Tuning an antibody against a PH domain-containing protein

The target was a PH domain-containing protein from Sodaliphilus pleomorphus, possibly just one domain of it. Its binding site combined a hydrophobic loop, a more polar loop and an arginine-bearing helix.

Target sequence: MAYEFTASRVSGDGNAVFPDKLIITDEFVIYRKSRVIGYKETKIRLSSVGSVSVRQHLLFADIIIESKGGNVIVARGFSRGEAREIADLLEE

Starting antibody Fv: VH: QITLKESGPTLVKPTQTLTLTCTFSGFSPTTGLIVDSWIRQPPGKALEWLALILNSGETYNNPSLKSRLTVTKDTSKNQVVLTMTNMDPVDTATYYCARILDDEYEAYWGQGTLVTVSS VL: DIQMTQSPSSLSTSVGDRVTITCRASQGIYDDLAWYQQKPGKAPKLLIYEASKLQSGVASRFSGSGSGTDFTFTISSLQPEDVATYFCQQLDPRNLTFGQGTKLEIK

The predicted pose of the binder on its target:
């Protein structure tokens, strides 16, 4: 089962914008940052997730995922409800 | 100076389509999340959220009005446009636009414009 | 489909009194709640977000508390300029539902 969450933040480069994505599979959490051309991914194995925290803003929130090895994903621009759902999924 | 200004007709007839424009000025450039909303308030009644559009272009509409509402934006003109179809006298209200700068915890509202729907 | 129910619908009290307004959500919303002040003929003004966090520039006599389904807005000592209608709003961007409002007046 794979879950896909689309961020409400974009690069804002011209009129052609693509949002970032956070993807949770059976083995990985994948943070896909959009670029003008293509994208860049950061991938952490679920067994390697050390901590997950939510940083809330007025309507939206950020997800901060730290691996046991010290790698960090900061995924920004999710609704507060989405951020809680993401955190719950990663705690399992 | 930061301002939001609603513009459009103040009188429409039943069944007509309402188009309102919100023009933003005085905001500094930001990389943060911008949330632009339309809210209405019938005379003497509660506020009702209508729709929002994000700086990504993503929109959310009030489910009770879903097919009647379209929100678009033109960043080059600093404008957000609400279109509401099939107007009815019960839609008579003051219509507000508002902007939330999510990362900054700031909320700005326009003065509102009264739209009357009558024959 | 979250409903927000405010109580009371109107309130008349004296300068210096403590004012309490409640808002109840039909289902749990954590602390995803804001309070607004709307003076006659004016647009609403955000006072409190995240149930209890005071907006910049808002007087310290205003406060909010609660989580889940039950929320409270308090004015510790009512001032004449606080005559307004107060609204709560749940903050799910998919449906930013307002309460019906509480009209506050001075006796």
């Amino acid at each position: 089962m794979a879950y896909e969450f689309t961020a409400s933040r974009v690069s804002g480069d011209g009129n052609a914008v693509f949002p970032d994505k956070l993807i949770i599979t059976d083995e990985f959490v994948i943070y896909r940052k959009s670029r003008v051309i293509g994208y860049k991914e950061t991938k952490i194995r679920l067994s390697s997730v050390g901590s997950v925290s939510v940083r809330q803003h007025l309507l939206f929130a950020d997800i901060i995922i730290e691996s046991k090895g010290g790698n960090v994903i900061v995924a920004r621009g999710f609704s507060r409800g989405e951020a809680r759902e993401i955190a719950d999924l990663l705690e399992e | 100076q930061i301002t939001l200004k609603e513009s459009g007709p103040t009188l429409v007839k039943p069944t007509q389509t309402l188009t309102l424009t919100c023009t933003f000025s005085g905001f500094s450039p930001t990389t943060g999340l911008i949330v632009d909303s339309w809210i209405r308030q019938p005379p003497g009644k509660a506020l009702e959220w209508l729709a929002l559009i994000l700086n990504s272009g993503e929109t959310y509409n009030n489910p009770s009005l879903k097919s009647r509402l379209t929100v678009t934006k033109d960043t080059s003109k600093n404008q957000v446009v609400l279109t509401m179809t099939n107007m009815d006298p019960v839609d008579t209200a003051t219509y507000y636009c508002a902007r939330i700068l999510d990362d900054e915890y700031e909320a700005y509202w326009g003065q509102g414009t009264l739209v009357t729907v009558s024959s | 489909d979250i409903q927000m129910t405010q109580s009371p619908s109107s309130l008349s009290t004296s300068v210096g009194d403590r004012v309490t307004i409640t808002c109840r959500a039909s289902q749990g919303i954590y602390d995803d709640l804001a309070w607004y002040q709307q003076k006659p003929g004016k647009a609403p003004k955000l006072l409190i977000y995240e149930a209890s966090k005071l907006q910049s520039g808002v007087a310290s006599r205003f406060s909010g508390s609660g989580s889940g389904t039950d929320f409270t807005f308090t004015i510790s000592s009512l001032q004449p300029e606080d005559v307004a209608t107060y609204f709560c709003q749940q903050l799910d961007p998919r449906n930013l539902t307002f309460g019906q409002g509480t009209k506050l007046e001075i006796k």

Antibody residues carry HC or LC for heavy or light chain, and unprefixed residues belong to the target. Numbering is sequential along each chain, with no antibody scheme. All structures and binding effects came from computation, not measurement.

The first mutant combined HC L33F and HC G57D, and was predicted to bind more tightly than the start. HC Leu33 had rested against Ser8 and Phe60, and the larger aromatic ring also reached Arg9. HC position 57 made no lasting contact either way, so the ring looked the likelier cause, though this pair could not establish that. The mutant became the current lead.

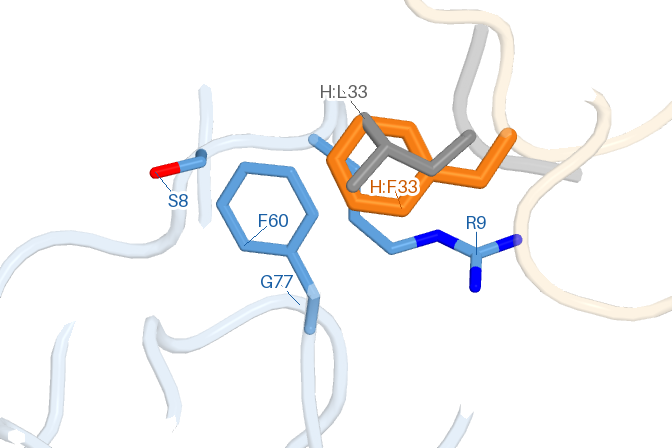
HC L33F beside Ser8, Arg9, Phe60 and Gly77, with the old side chain gray, the new one orange and target residues blue. Dashes in these pictures mark polar contacts in a single prediction; the discussion ignores those that don't recur across predictions.

HC G32W seemed to hurt predicted binding. The glycine had only grazed Arg9, and tryptophan found no stable contact. The loop probably had to accommodate extra bulk for little return, and the swap was dropped.

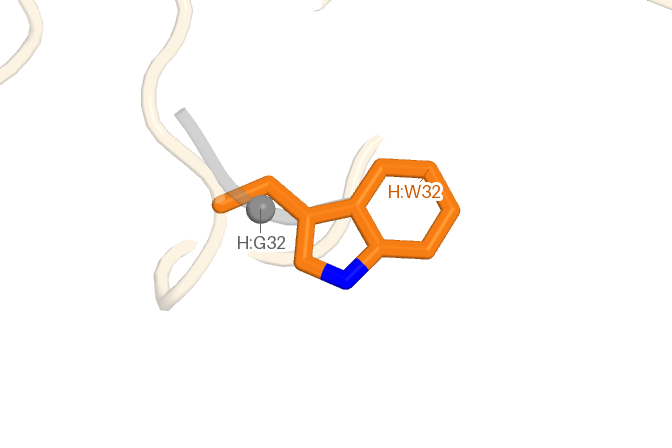
HC G32W, with the old binder laid onto the new pose and no target residue close enough to draw.

According to the prediction, the reversal HC F33L made the antibody worse at holding the target. Leucine still met Ser8, Arg9 and Phe60, so the ring presumably fitted the same partners more fully. Because HC Asp57 stayed in place, this isolated a benefit of HC Phe33, which was kept.

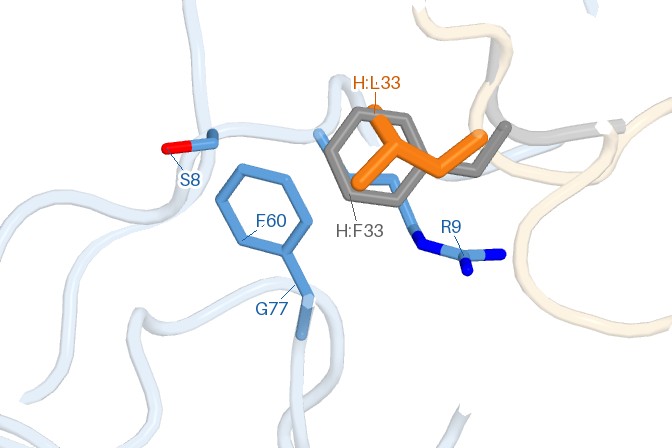
HC F33L with target Ser8, Arg9, Phe60 and Gly77.

Consider HC E58L with LC P93W, which greatly worsened modelled binding. HC Glu58 had brushed Ser8 and LC Pro93 had leaned on Phe60, but the mutant could not be placed reliably. Tryptophan may have crowded the hydrophobic loop, though neither swap could be blamed alone.

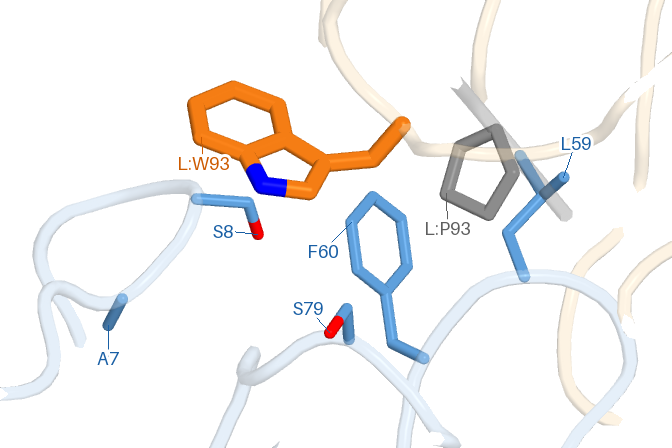
LC P93W with target Ala7, Ser8, Leu59, Phe60 and Ser79.

The LC D32S and LC E50R swaps together seemed to do little to predicted binding. LC Asp32 had formed salt bridges with Arg80 and Arg84, whereas serine hardly reached Arg80. LC Arg50 stayed against Gln56 but lost the glutamate's bridge to Arg80. These charge pairs may have been worth little, or new contacts with Arg9 and Val10 compensated. The current lead stood.

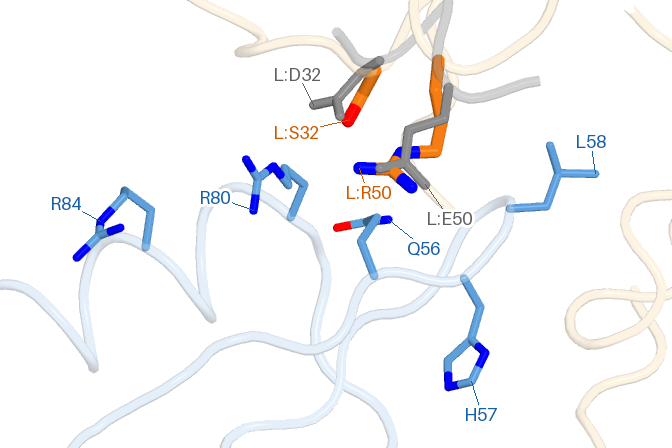
LC E50R and LC D32S with target Gln56, His57, Leu58, Arg80 and Arg84.

With LC D31I, the antibody was computed to bind much like the current lead, and the swap was not kept. Salt bridges to Arg80 and Arg84 gave way to a glancing touch on Arg80. Exposed charge pairs compete with water, which may explain why losing them cost so little.

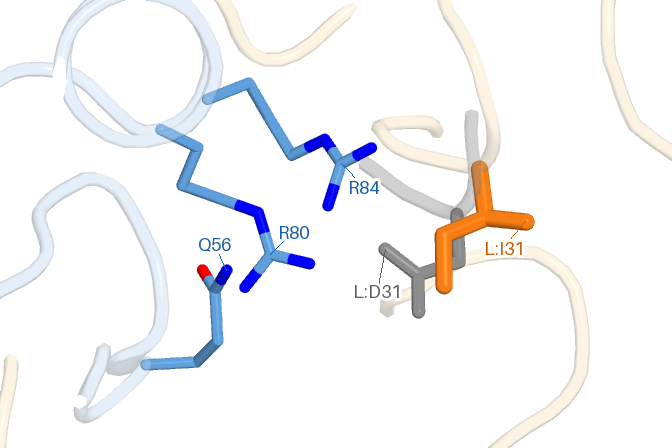
LC D31I with target Gln56, Arg80 and Arg84.

Pairing HC F33L with HC S56N appeared to hurt modelled binding. Leucine retained Arg9 and Phe60 but lost Ser8. HC Asn56 hydrogen-bonded to the Ser8 backbone and settled against Val10, residues the serine had only skimmed. The added contacts apparently could not make up for the missing ring.

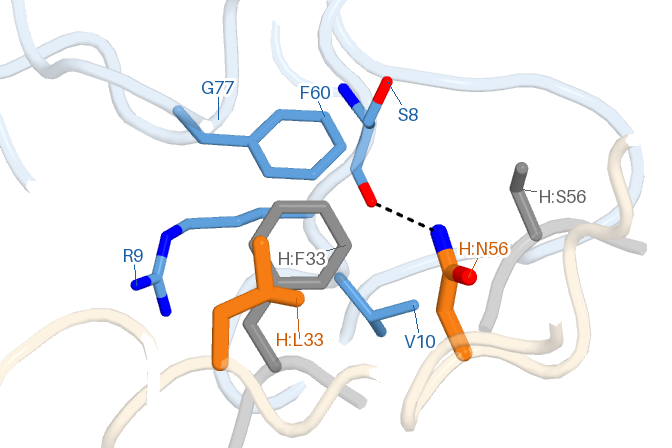
HC F33L and HC S56N with target Ser8, Arg9, Val10 and Phe60.

In the prediction, HC F33L plus HC D103E weakened the antibody's hold. Leucine kept the ring's partners, and glutamate preserved the salt bridge to Arg9. The longer acid also reached His57 but came near Asp62, a like charge. Repulsion may have contributed, although HC F33L had already been unfavorable alone.

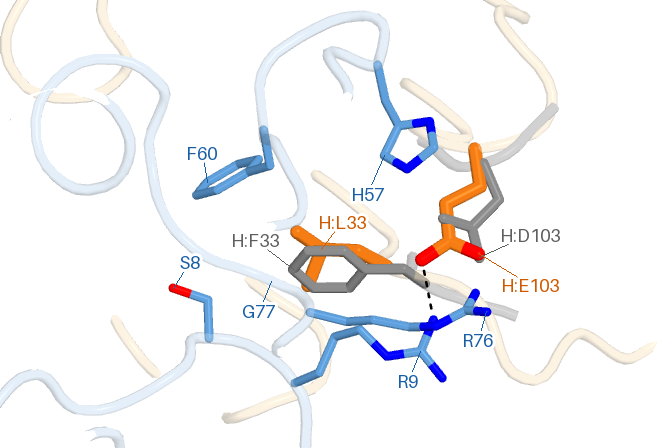
HC F33L and HC D103E with target Ser8, Arg9, His57, Phe60 and Arg76.

Take LC D32E, which left computed binding about where it was. Glutamate still lay against Arg80 but lost the aspartate's salt bridges to Arg80 and Arg84, again suggesting that charge pairing with this helix was dispensable. The current lead kept LC Asp32.

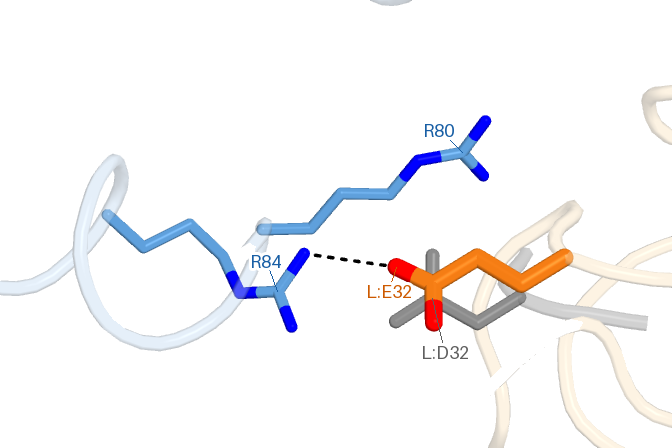
LC D32E with target Arg80 and Arg84.

The LC L91F swap seemed to hurt predicted binding. Leucine had sat against Leu59, and phenylalanine reached Leu58 as well, but the antibody shifted. HC Ile100 lost Leu59, and HC Asp103 lost its bridge to Arg9. The ring was probably too bulky for the existing fit.

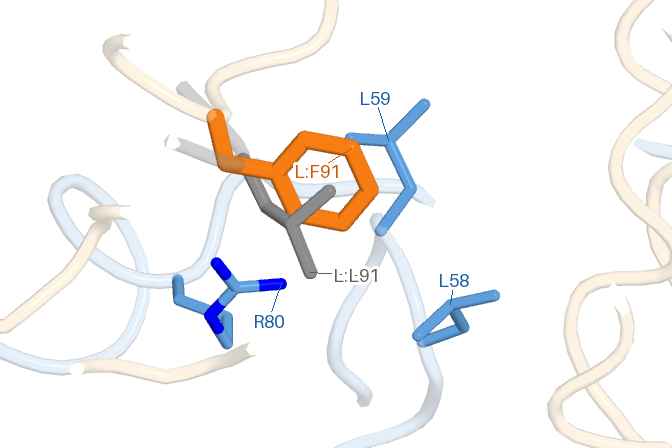
LC L91F with target Leu58, Leu59 and Arg80.

With HC N55D, the antibody was predicted to bind more tightly, and this mutant became the current lead. Asparagine had grazed Val10, while aspartate grazed Arg9 too. Such faint contacts did not explain the gain, though longer-range attraction between the new negative charge and Arg9 was plausible.

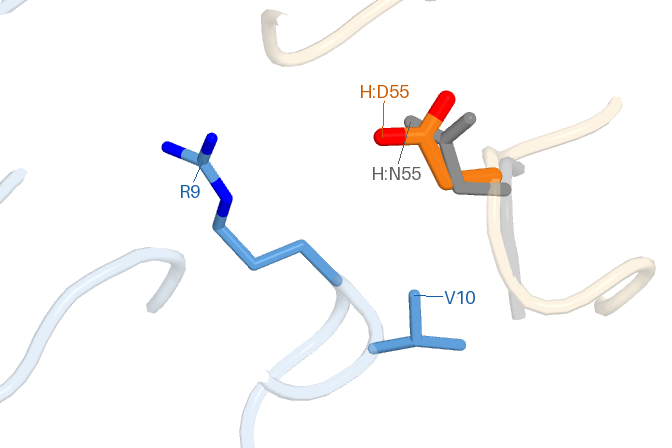
HC N55D with target Arg9 and Val10.

HC Y60L together with LC P93A appeared to hurt modelled binding badly. HC Tyr60 had lightly touched Ser8 and LC Pro93 had rested on Phe60, but neither replacement held a contact, and the pose moved. The rigid proline or the tyrosine ring may have been supporting the binding loops.

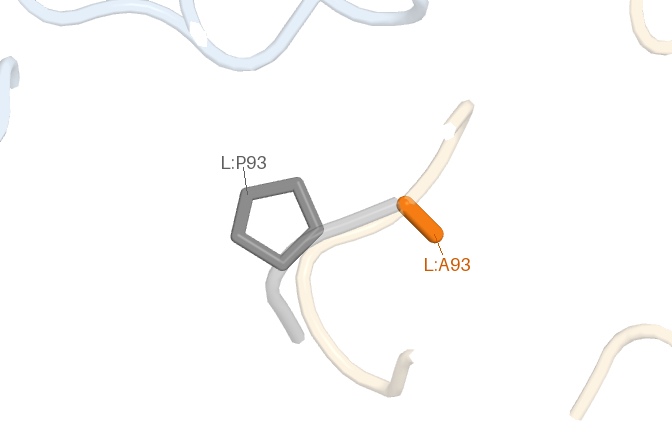
LC P93A, with the old binder laid onto the new pose and no target residue near enough to show.

According to the prediction, HC L54Q with LC D32W made the antibody far worse at holding the target. HC Gln54 stayed on Ser8 and hydrogen-bonded to it, but gave up leucine's hydrophobic contact with Phe60. LC Trp32 lay against Arg80 and Gly81 without the old salt bridges. Since those had seemed dispensable, uncovering Phe60 or adding bulk at the helix was the likelier cost.

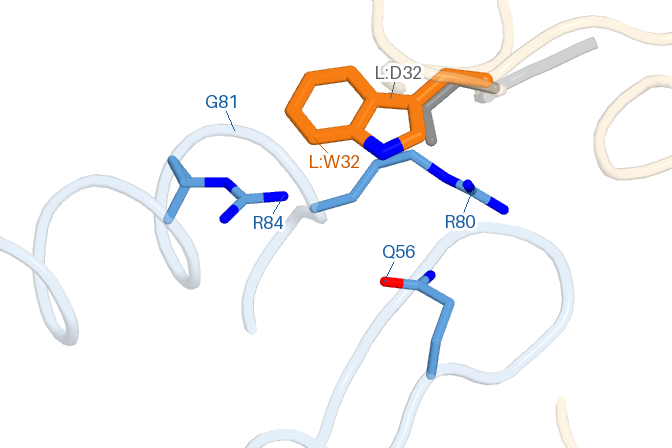
LC D32W with target Gln56, Arg80, Gly81 and Arg84.

Consider HC Y60S with LC D32Y, which sharply worsened computed binding. HC Ser60 lost the tyrosine's faint touch on Ser8, while LC Tyr32 traded salt bridges for hydrogen bonds to the Arg80 and Gly81 backbone. The antibody shifted, separating HC Phe33 from Ser8 and HC Asp103 from Arg9. Either lost support or added bulk could have moved it.

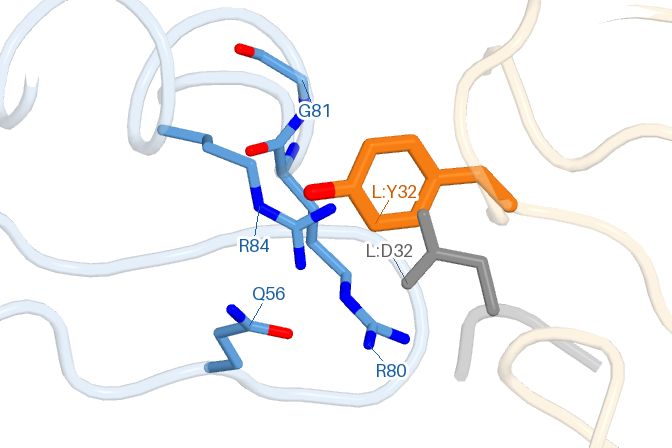
LC D32Y with target Gln56, Arg80, Gly81 and Arg84.

The HC D103L and HC Y105S swaps seemed to hurt predicted binding greatly. HC Leu103 touched His57 but could not replace the salt bridge to Arg9. HC Tyr105 had bonded to the Gln56 backbone and lain along Gln56, His57 and Leu58, a stretch the small serine scarcely reached. Either loss could have mattered.

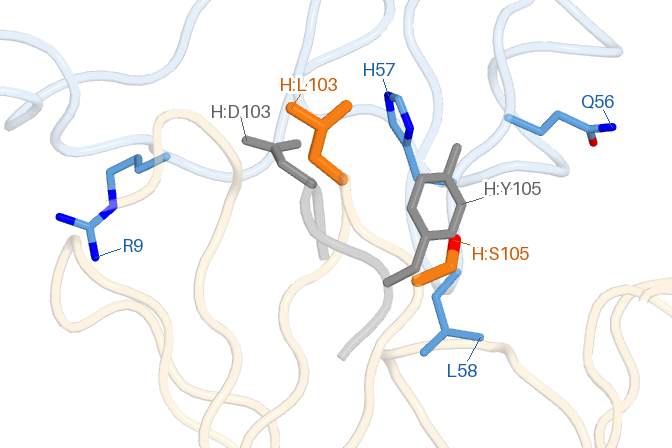
HC Y105S and HC D103L with target Arg9, Gln56, His57 and Leu58.

With HC L101I and LC D31N, the antibody was predicted to bind more tightly, and both swaps were kept. HC Ile101 brushed Leu58, where leucine had made no lasting contact. LC Asn31 exchanged salt bridges to Arg80 and Arg84 for a hydrogen bond to Gln56. Elsewhere, HC Thr31 gained a backbone hydrogen bond to Arg9, while HC Asp55 settled against Arg9 and bonded to the Val10 backbone. A closer fit on that loop may have helped, but neither swap was tested alone.

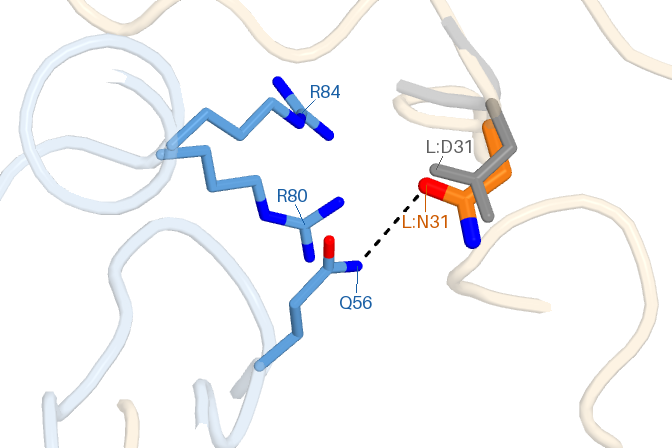
LC D31N with target Gln56, Arg80 and Arg84.

That mutant was the best overall, carrying HC L33F, HC N55D, HC G57D, HC L101I and LC D31N. It was predicted to bind far better than the start, with a confidently modelled interface.

Final sequence: VH: QITLKESGPTLVKPTQTLTLTCTFSGFSPTTGFIVDSWIRQPPGKALEWLALILDSDETYNNPSLKSRLTVTKDTSKNQVVLTMTNMDPVDTATYYCARIIDDEYEAYWGQGTLVTVSS VL: DIQMTQSPSSLSTSVGDRVTITCRASQGIYNDLAWYQQKPGKAPKLLIYEASKLQSGVASRFSGSGSGTDFTFTISSLQPEDVATYFCQQLDPRNLTFGQGTKLEIK

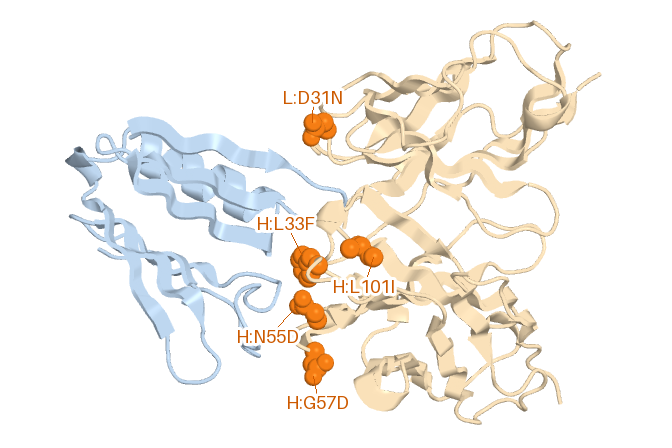
The final complex, with the target pale blue, the antibody pale orange and side chains that differ from the start as orange spheres.

The predictions favored hydrophobic cover for target Leu58, Leu59 and Phe60, supplied by HC Phe33, HC Leu54, HC Ile100, HC Tyr105, LC Tyr49, LC Leu91 and LC Pro93. HC Asp102, never varied, hydrogen-bonded to that loop's backbone. The clearest preferences lay beside Arg9: phenylalanine over leucine at HC 33, and aspartate over asparagine at HC 55. The best design also kept an acid at HC 103 for Arg9 and offered Gln56 polar partners at LC 31 and LC 50, whereas salt bridges to Arg80 and Arg84 appeared optional.

The predictions disfavored extra bulk at HC 32 and LC 91. On the less certain evidence of paired swaps, they also argued against large aromatics at LC 32, a polar residue at HC 54, and replacing LC Pro93, HC Tyr60 or HC Tyr105.